Fitting a nanobody to a charged patch on an ester cyclase

A surface crowded with charged side chains poses a chemical problem: water already solvates them well, so a binder must replace the interactions it displaces while covering the nonpolar groups between them. Our site, on an ester cyclase from Micromonosporaceae, mixes acidic, basic and aliphatic residues across helices, loops and a little strand. All structures and binding changes here are computed by a model that assesses predicted interfaces, and none is measured.

The target sequence is: MNVNELRKLNTHFFDEVFRRRNVDAIDELLSDDFVEHTPAPGQDTGKQGAKEFIGQALAAFPDMDVEIEHEIAEGDTVATVVRFTGTHQGEFAGVPATGRKVSVYFIDVTRYRDGLCTEHWGLPDIGNLMVQLGAAPGGPR

The starting nanobody is: DVQLQASGGGSVQAGGSLRLSCVASQNLLDFISMGWYRQVPGSQRERVALITVDLTFYAGSVEGRFTISRDNAKNSIYLQMNNLKPEDSAVYYCRAASRGAYWGQGTQVTVSS

Computed backbone of the complex, before any changes:
Amino acid sequence: MNVNELRKLNTHFFDEVFRRRNVDAIDELLSDDFVEHTPAPGQDTGKQGAKEFIGQALAAFPDMDVEIEHEIAEGDTVATVVRFTGTHQGEFAGVPATGRKVSVYFIDVTRYRDGLCTEHWGLPDIGNLMVQLGAAPGGPR
Amino acid sequence: DVQLQASGGGSVQAGGSLRLSCVASQNLLDFISMGWYRQVPGSQRERVALITVDLTFYAGSVEGRFTISRDNAKNSIYLQMNNLKPEDSAVYYCRAASRGAYWGQGTQVTVSS
């Protein structure tokens, strides 16, 4: 797999899952042996866990948009700097809906085999997100 | 309601060729992925070829011998199988997916030595 193929696969995932809100695409785009290396608390590490987590995020931010701001591909791996925006209209990460708009970075690393994503590491800027939601420890009232 | 109709299986001597066809009941552009799978009795289904994002991917065991293609005007997906080996004998299934996965009926491929 070359860099251009990796970038096409990565872009397609964001377009189909997040922009088109097609959570069932995860069944097709992730391998059966997929592993999430950075699961949220209580998230199963397989692709069903990814479906459930992403489905919850989409439900909590009905106007969610994602923008790939930077992308590095080498070998079988893509690293992506994503800007996530949306309005907090449902429970997420233990925080009931606040109605606040958010804009945060999310760093995403994925490995591919035979056209499918087999491994994922995700690092959301969770501290900044919680500040923007007004839910940070010792934060807003 | 999506239906897939697979055909083109049969018997062939080792070194021969076959072309499998799969006709979809809807426009191929509506699918996020399309592929061919095979299964021998007692084994799980193995993906042998995949089309996604206009890219093609193959299992290592068939790479260089099998070619997946599509004809959007005919709503058809093909698997050209060249230089067939006895190990390629299996029931072959086409699959396409959008908001759910759809399977064609199996077509038997038998390769004799």

Numbering is sequential along each chain, without an antibody scheme. The binder's CDR1 and CDR3 loops meet around target Glu28, while CDR2 lies against target Leu9 and its neighbors. Each variant is built from and compared with the reference, the best design so far. Replacements always refer to the binder.

Changing Leu55 to Ala and Phe57 to Asn, both in CDR2, renders the binder less sticky toward the target in the model. Leu55 originally rests on target Glu5, Lys8 and Leu9, and Phe57 on Met1, Leu9, Asp114 and Gly115. The variant has no reliable pose, but lost nonpolar surface is a plausible cause.

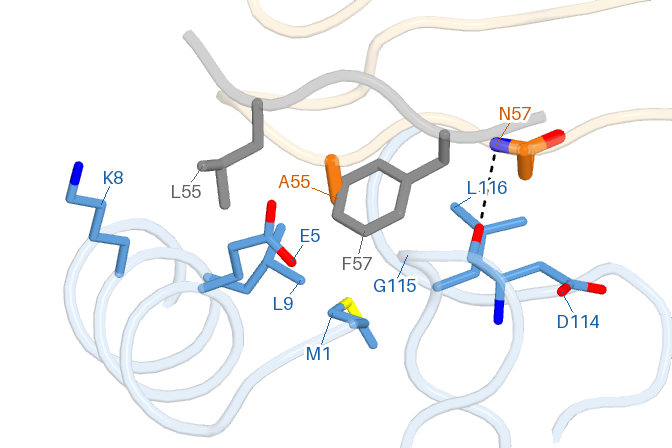
Leu55 to Ala and Phe57 to Asn near target Met1, Lys8 and Leu9, with old side chains gray, new ones orange and target residues blue. Each close-up shows one of several predicted models, with close polar atoms joined by dashes; a bond that most other predictions lack is treated as absent in the text.

With Ile32 to Leu in CDR1 and Leu50 to Ala in CDR2, the predicted interaction is preserved. Leu32 still touches target Glu16 and Ala25 but leaves Glu28. Leu50 only grazes target Asp114 and Leu116, so shortening it probably costs little here. The reference stays.

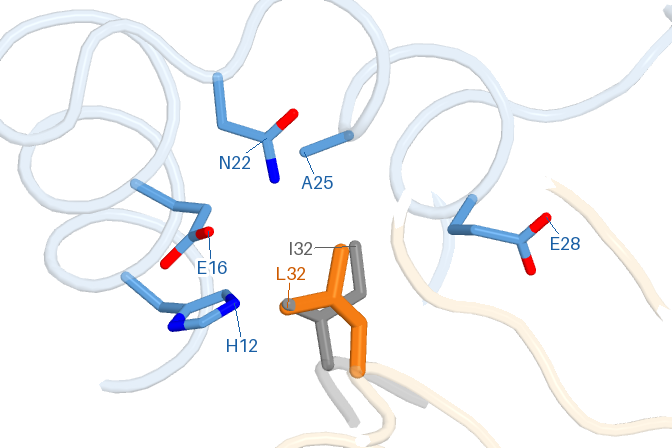
Ile32 to Leu beside target Glu16, Ala25 and Glu28.

The likely effect of Ile32 to Pro with Leu55 to Tyr is that binding gets much weaker. The model cannot place this variant with confidence. Proline might distort CDR1, or tyrosine might crowd the target helix bearing Lys8 and Leu9, and the pair cannot distinguish these explanations.

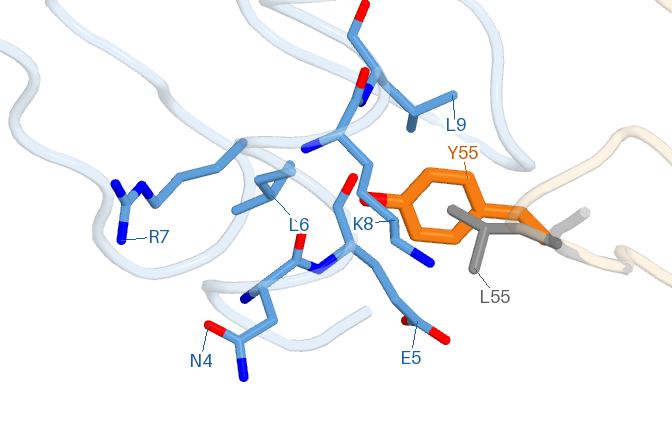
Leu55 to Tyr, overlaid on the earlier design's pose, near target Glu5, Lys8 and Leu9.

Our model estimates that Tyr58 to Gly, in CDR2, greatly boosts binding. The tyrosine makes no stable target contact and glycine only brushes target Asp114, so the effect appears indirect. Binder Leu50 now lies against target Gly115 and Leu116, and binder Asp54 forms a salt bridge with Lys8, although framework Arg47 loses its hydrogen bond to the Asp114 backbone. Glycine's small size and flexibility may let the loop settle. This variant becomes the reference.

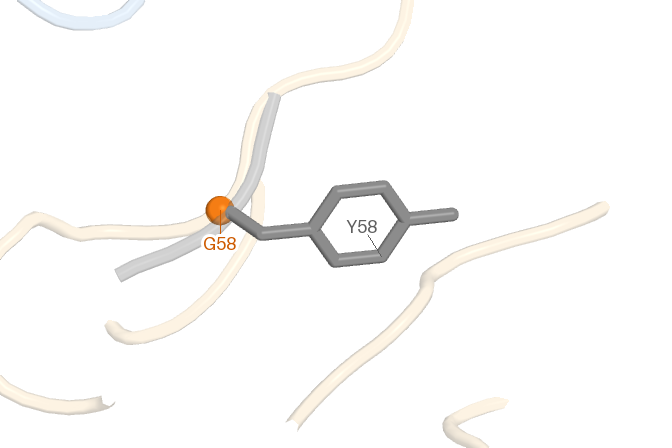
Tyr58 to Gly, with no target residue near enough to draw.

Ile32 to Val with Ser98 to Arg, in CDR3, leaves the binder about as sticky in the model. Val32 keeps the isoleucine's contacts, adding target Leu29 and a backbone hydrogen bond to His12. Position 98 bonds to target Asn22 through its backbone, which either residue can supply. The reference is unchanged.

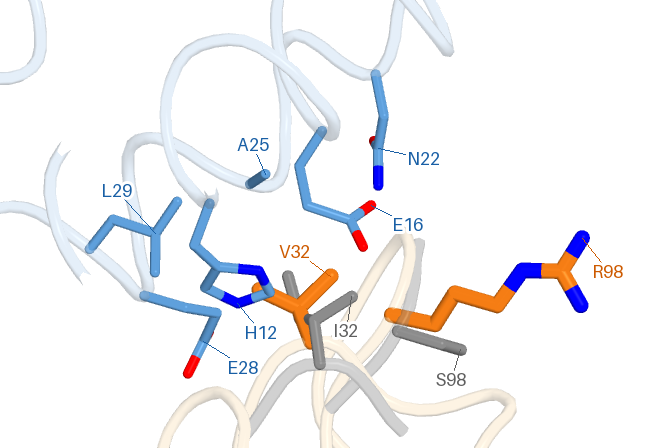
Ile32 to Val and Ser98 to Arg near target His12, Asn22 and Leu29.

In the Arg95 to Leu variant, the predicted interaction is greatly weakened. This CDR3 arginine forms a salt bridge with target Glu28, which leucine scarcely reaches, and binder Ser33 also loses its hydrogen bond to that glutamate. The carboxylate apparently needs polar partners.

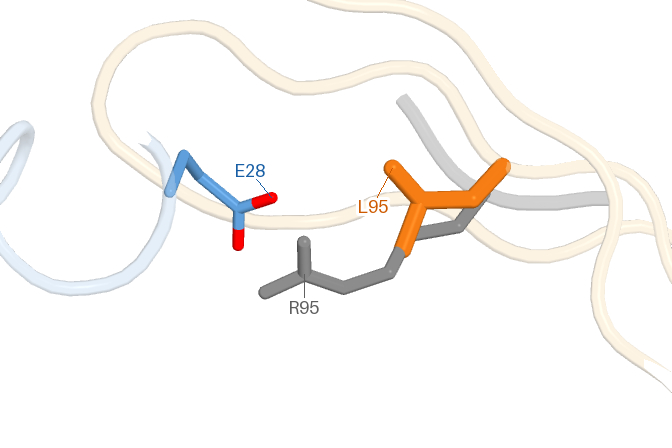
Arg95 to Leu beside target Glu28.

The expected effect of Ile32 to Pro with Leu50 to Phe is much weaker binding. No dependable pose emerges. A ring may be too bulky where Leu50 meets target Gly115 and Leu116, but proline, shared with an earlier unplaced variant, is also suspect.

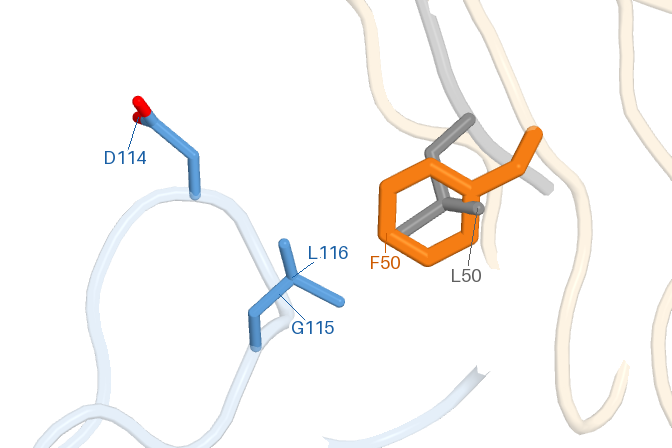
Leu50 to Phe near target Asp114, Gly115 and Leu116.

Our model estimates that Ile32 to Met with Gly58 to Asn sharply diminishes binding. Methionine keeps the contacts with target Glu16, Ala25 and Glu28. The losses lie in CDR2, where Asp54 gives up its salt bridge to target Lys8, Leu50 leaves Gly115, and Leu55 leaves Leu9. This partly reverses the gains from glycine, implicating position 58 without isolating it.

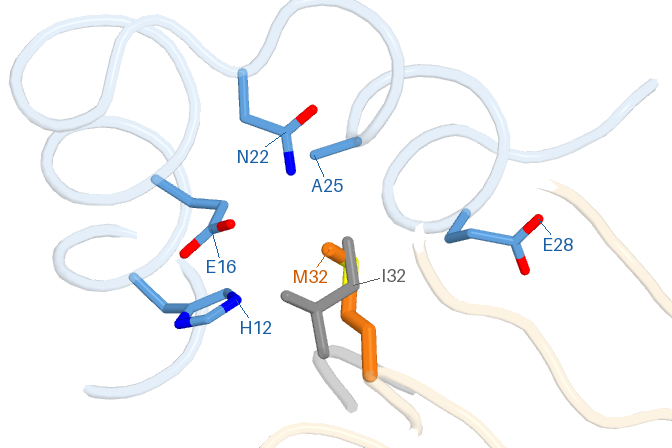
Ile32 to Met near target Glu16, Ala25 and Glu28.

Arg99 to His, in CDR3, renders the binder far less sticky in the model. Histidine still bonds to target Asn22 but lacks arginine's hydrogen bond to the Arg20 backbone, perhaps because it is shorter. Contacts also disappear in CDR2, including binder Asp54's salt bridge to target Lys8, suggesting a wider shift.

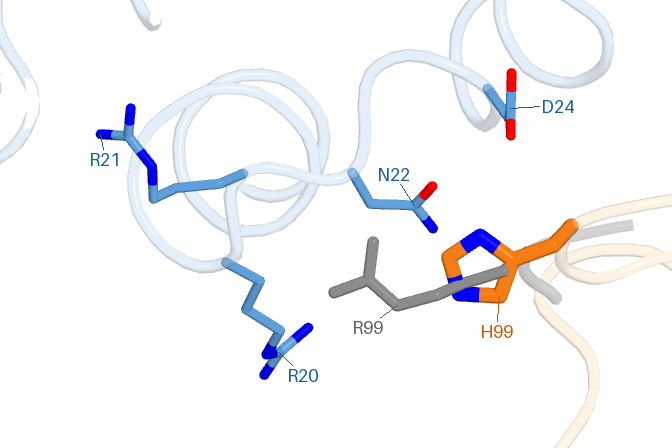
Arg99 to His near target Arg20, Arg21 and Asn22.

With Val53 to Ile in CDR2 and Arg95 to His, the predicted interaction is strengthened. Valine touches target His12, whereas the larger isoleucine also reaches Lys8 and Leu9. His95 trades the salt bridge for a hydrogen bond and close contact with target Glu28, retaining the polar partnership that leucine could not offer. Binder Arg99 meanwhile swaps its bond to target Asn22 for one to the Arg21 backbone. Neither replacement can be credited alone, and both enter the reference.

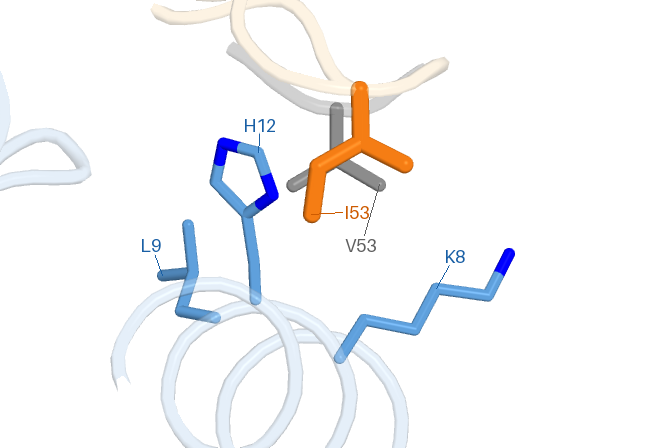
Val53 to Ile against target Lys8, Leu9 and His12.

The likely effect of Ile32 to Phe is that binding gets neither stronger nor weaker. The ring adds target His12 and Leu29 to its contacts, but binder Ser33 loses its bond to Glu28 and Phe57 leaves Leu9. These changes may cancel, and Ile32 stays.

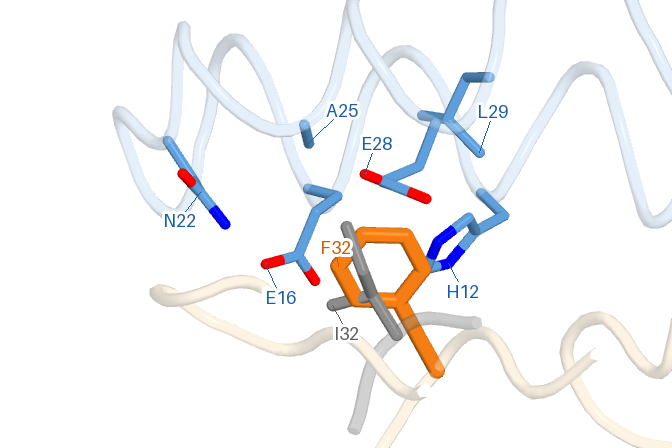
Ile32 to Phe among target His12, Glu16, Ala25, Glu28 and Leu29.

Our model estimates that Ser98 to Asp does not appreciably change binding. The backbone hydrogen bond to target Asn22 persists, as it does with arginine, so side-chain charge seems unimportant here. Serine is retained.

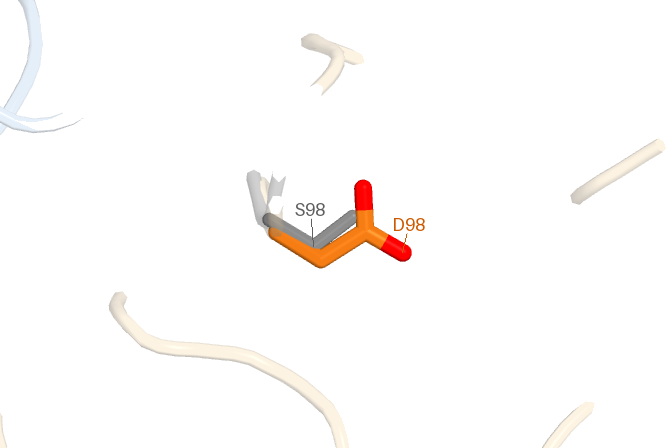
Ser98 to Asp, with no target residue within drawing range.

Phe57 to Tyr with Arg99 to Ser renders the binder less sticky in the model. Tyrosine gains a hydrogen bond to target Glu5 but loses Leu9. Serine gives up the bonds to the backbone of target Arg20 and Arg21, and only skims Asn22 and Asp24. Either loss could contribute.

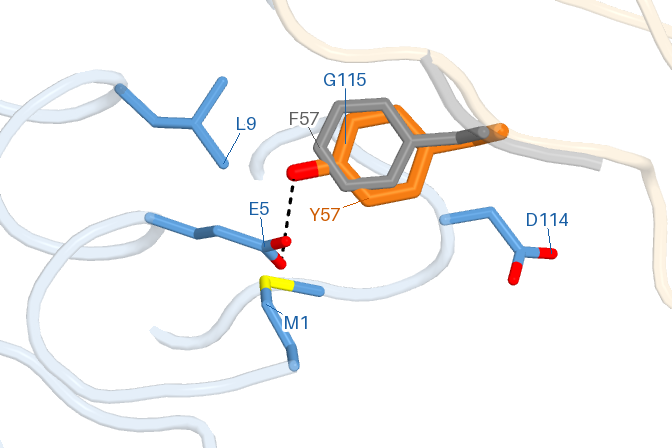
Phe57 to Tyr near target Met1, Glu5 and Leu9.

With Ser33 to Lys in CDR1 and Thr52 to Ile in CDR2, the predicted interaction is strengthened. Serine offers target Glu28 a hydrogen bond, whereas lysine lies along it, forms a salt bridge and bonds to its backbone. Ile52 fits against target Leu9 and Gly115, which threonine only grazes. Binder Arg47 gains a salt bridge to target Asp114, though Leu50 leaves Gly115, Ile53 leaves Leu9, and Gly60 loses a backbone bond to Asp114. Both replacements suit their surroundings, and they join the reference together.

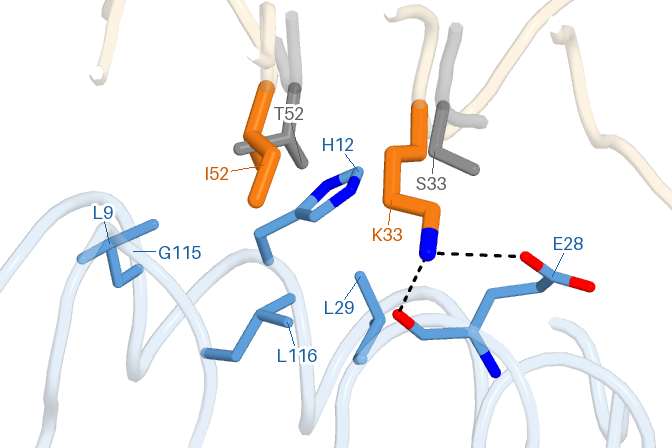
Ser33 to Lys and Thr52 to Ile near target Glu28, Leu9 and Gly115.

The expected effect of Phe57 to Ile is that binding gets weaker. Isoleucine keeps target Met1, Asp114 and Gly115 but misses Leu9, and binder Ile52 loses Gly115. Nonpolar character alone seems insufficient, and the ring's shape probably matters.

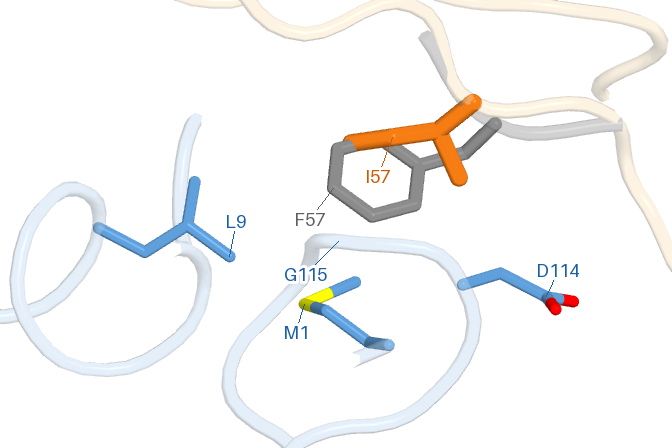
Phe57 to Ile near target Met1, Leu9, Asp114 and Gly115.

The best design therefore carries Ser33 to Lys, Thr52 to Ile, Val53 to Ile, Tyr58 to Gly and Arg95 to His. Its interface is modelled with confidence, and it is predicted to bind far better than the start.

Its sequence is: DVQLQASGGGSVQAGGSLRLSCVASQNLLDFIKMGWYRQVPGSQRERVALIIIDLTFGAGSVEGRFTISRDNAKNSIYLQMNNLKPEDSAVYYCHAASRGAYWGQGTQVTVSS

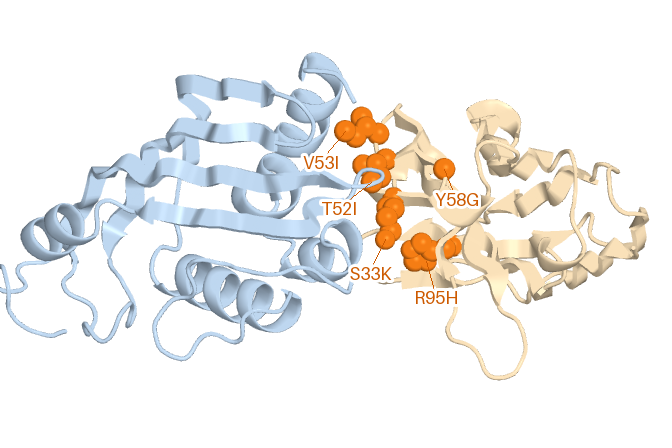
The final complex, with the target pale blue, the binder pale orange and the changed side chains as orange spheres.

The predictions favor polar partners for target Glu28, here binder Lys33 and His95, and a long hydrogen-bond donor, Arg99, reaching the backbone at target Arg20. Around target Lys8, Leu9, His12 and Gly115, they favor nonpolar cover from binder Ile52, Ile53, Leu55 and Phe57, with glycine at 58. Salt bridges from binder Asp54 to target Lys8 and from binder Arg47 to target Asp114 accompany this patch. Binder position 32 accepts several nonpolar side chains, and 98 accepts either charge. The predictions argue against leucine at 95, shortening Arg99 or replacing Phe57, and, on the weaker evidence of paired replacements, against proline at 32, changing Leu55 or restoring a side chain at 58.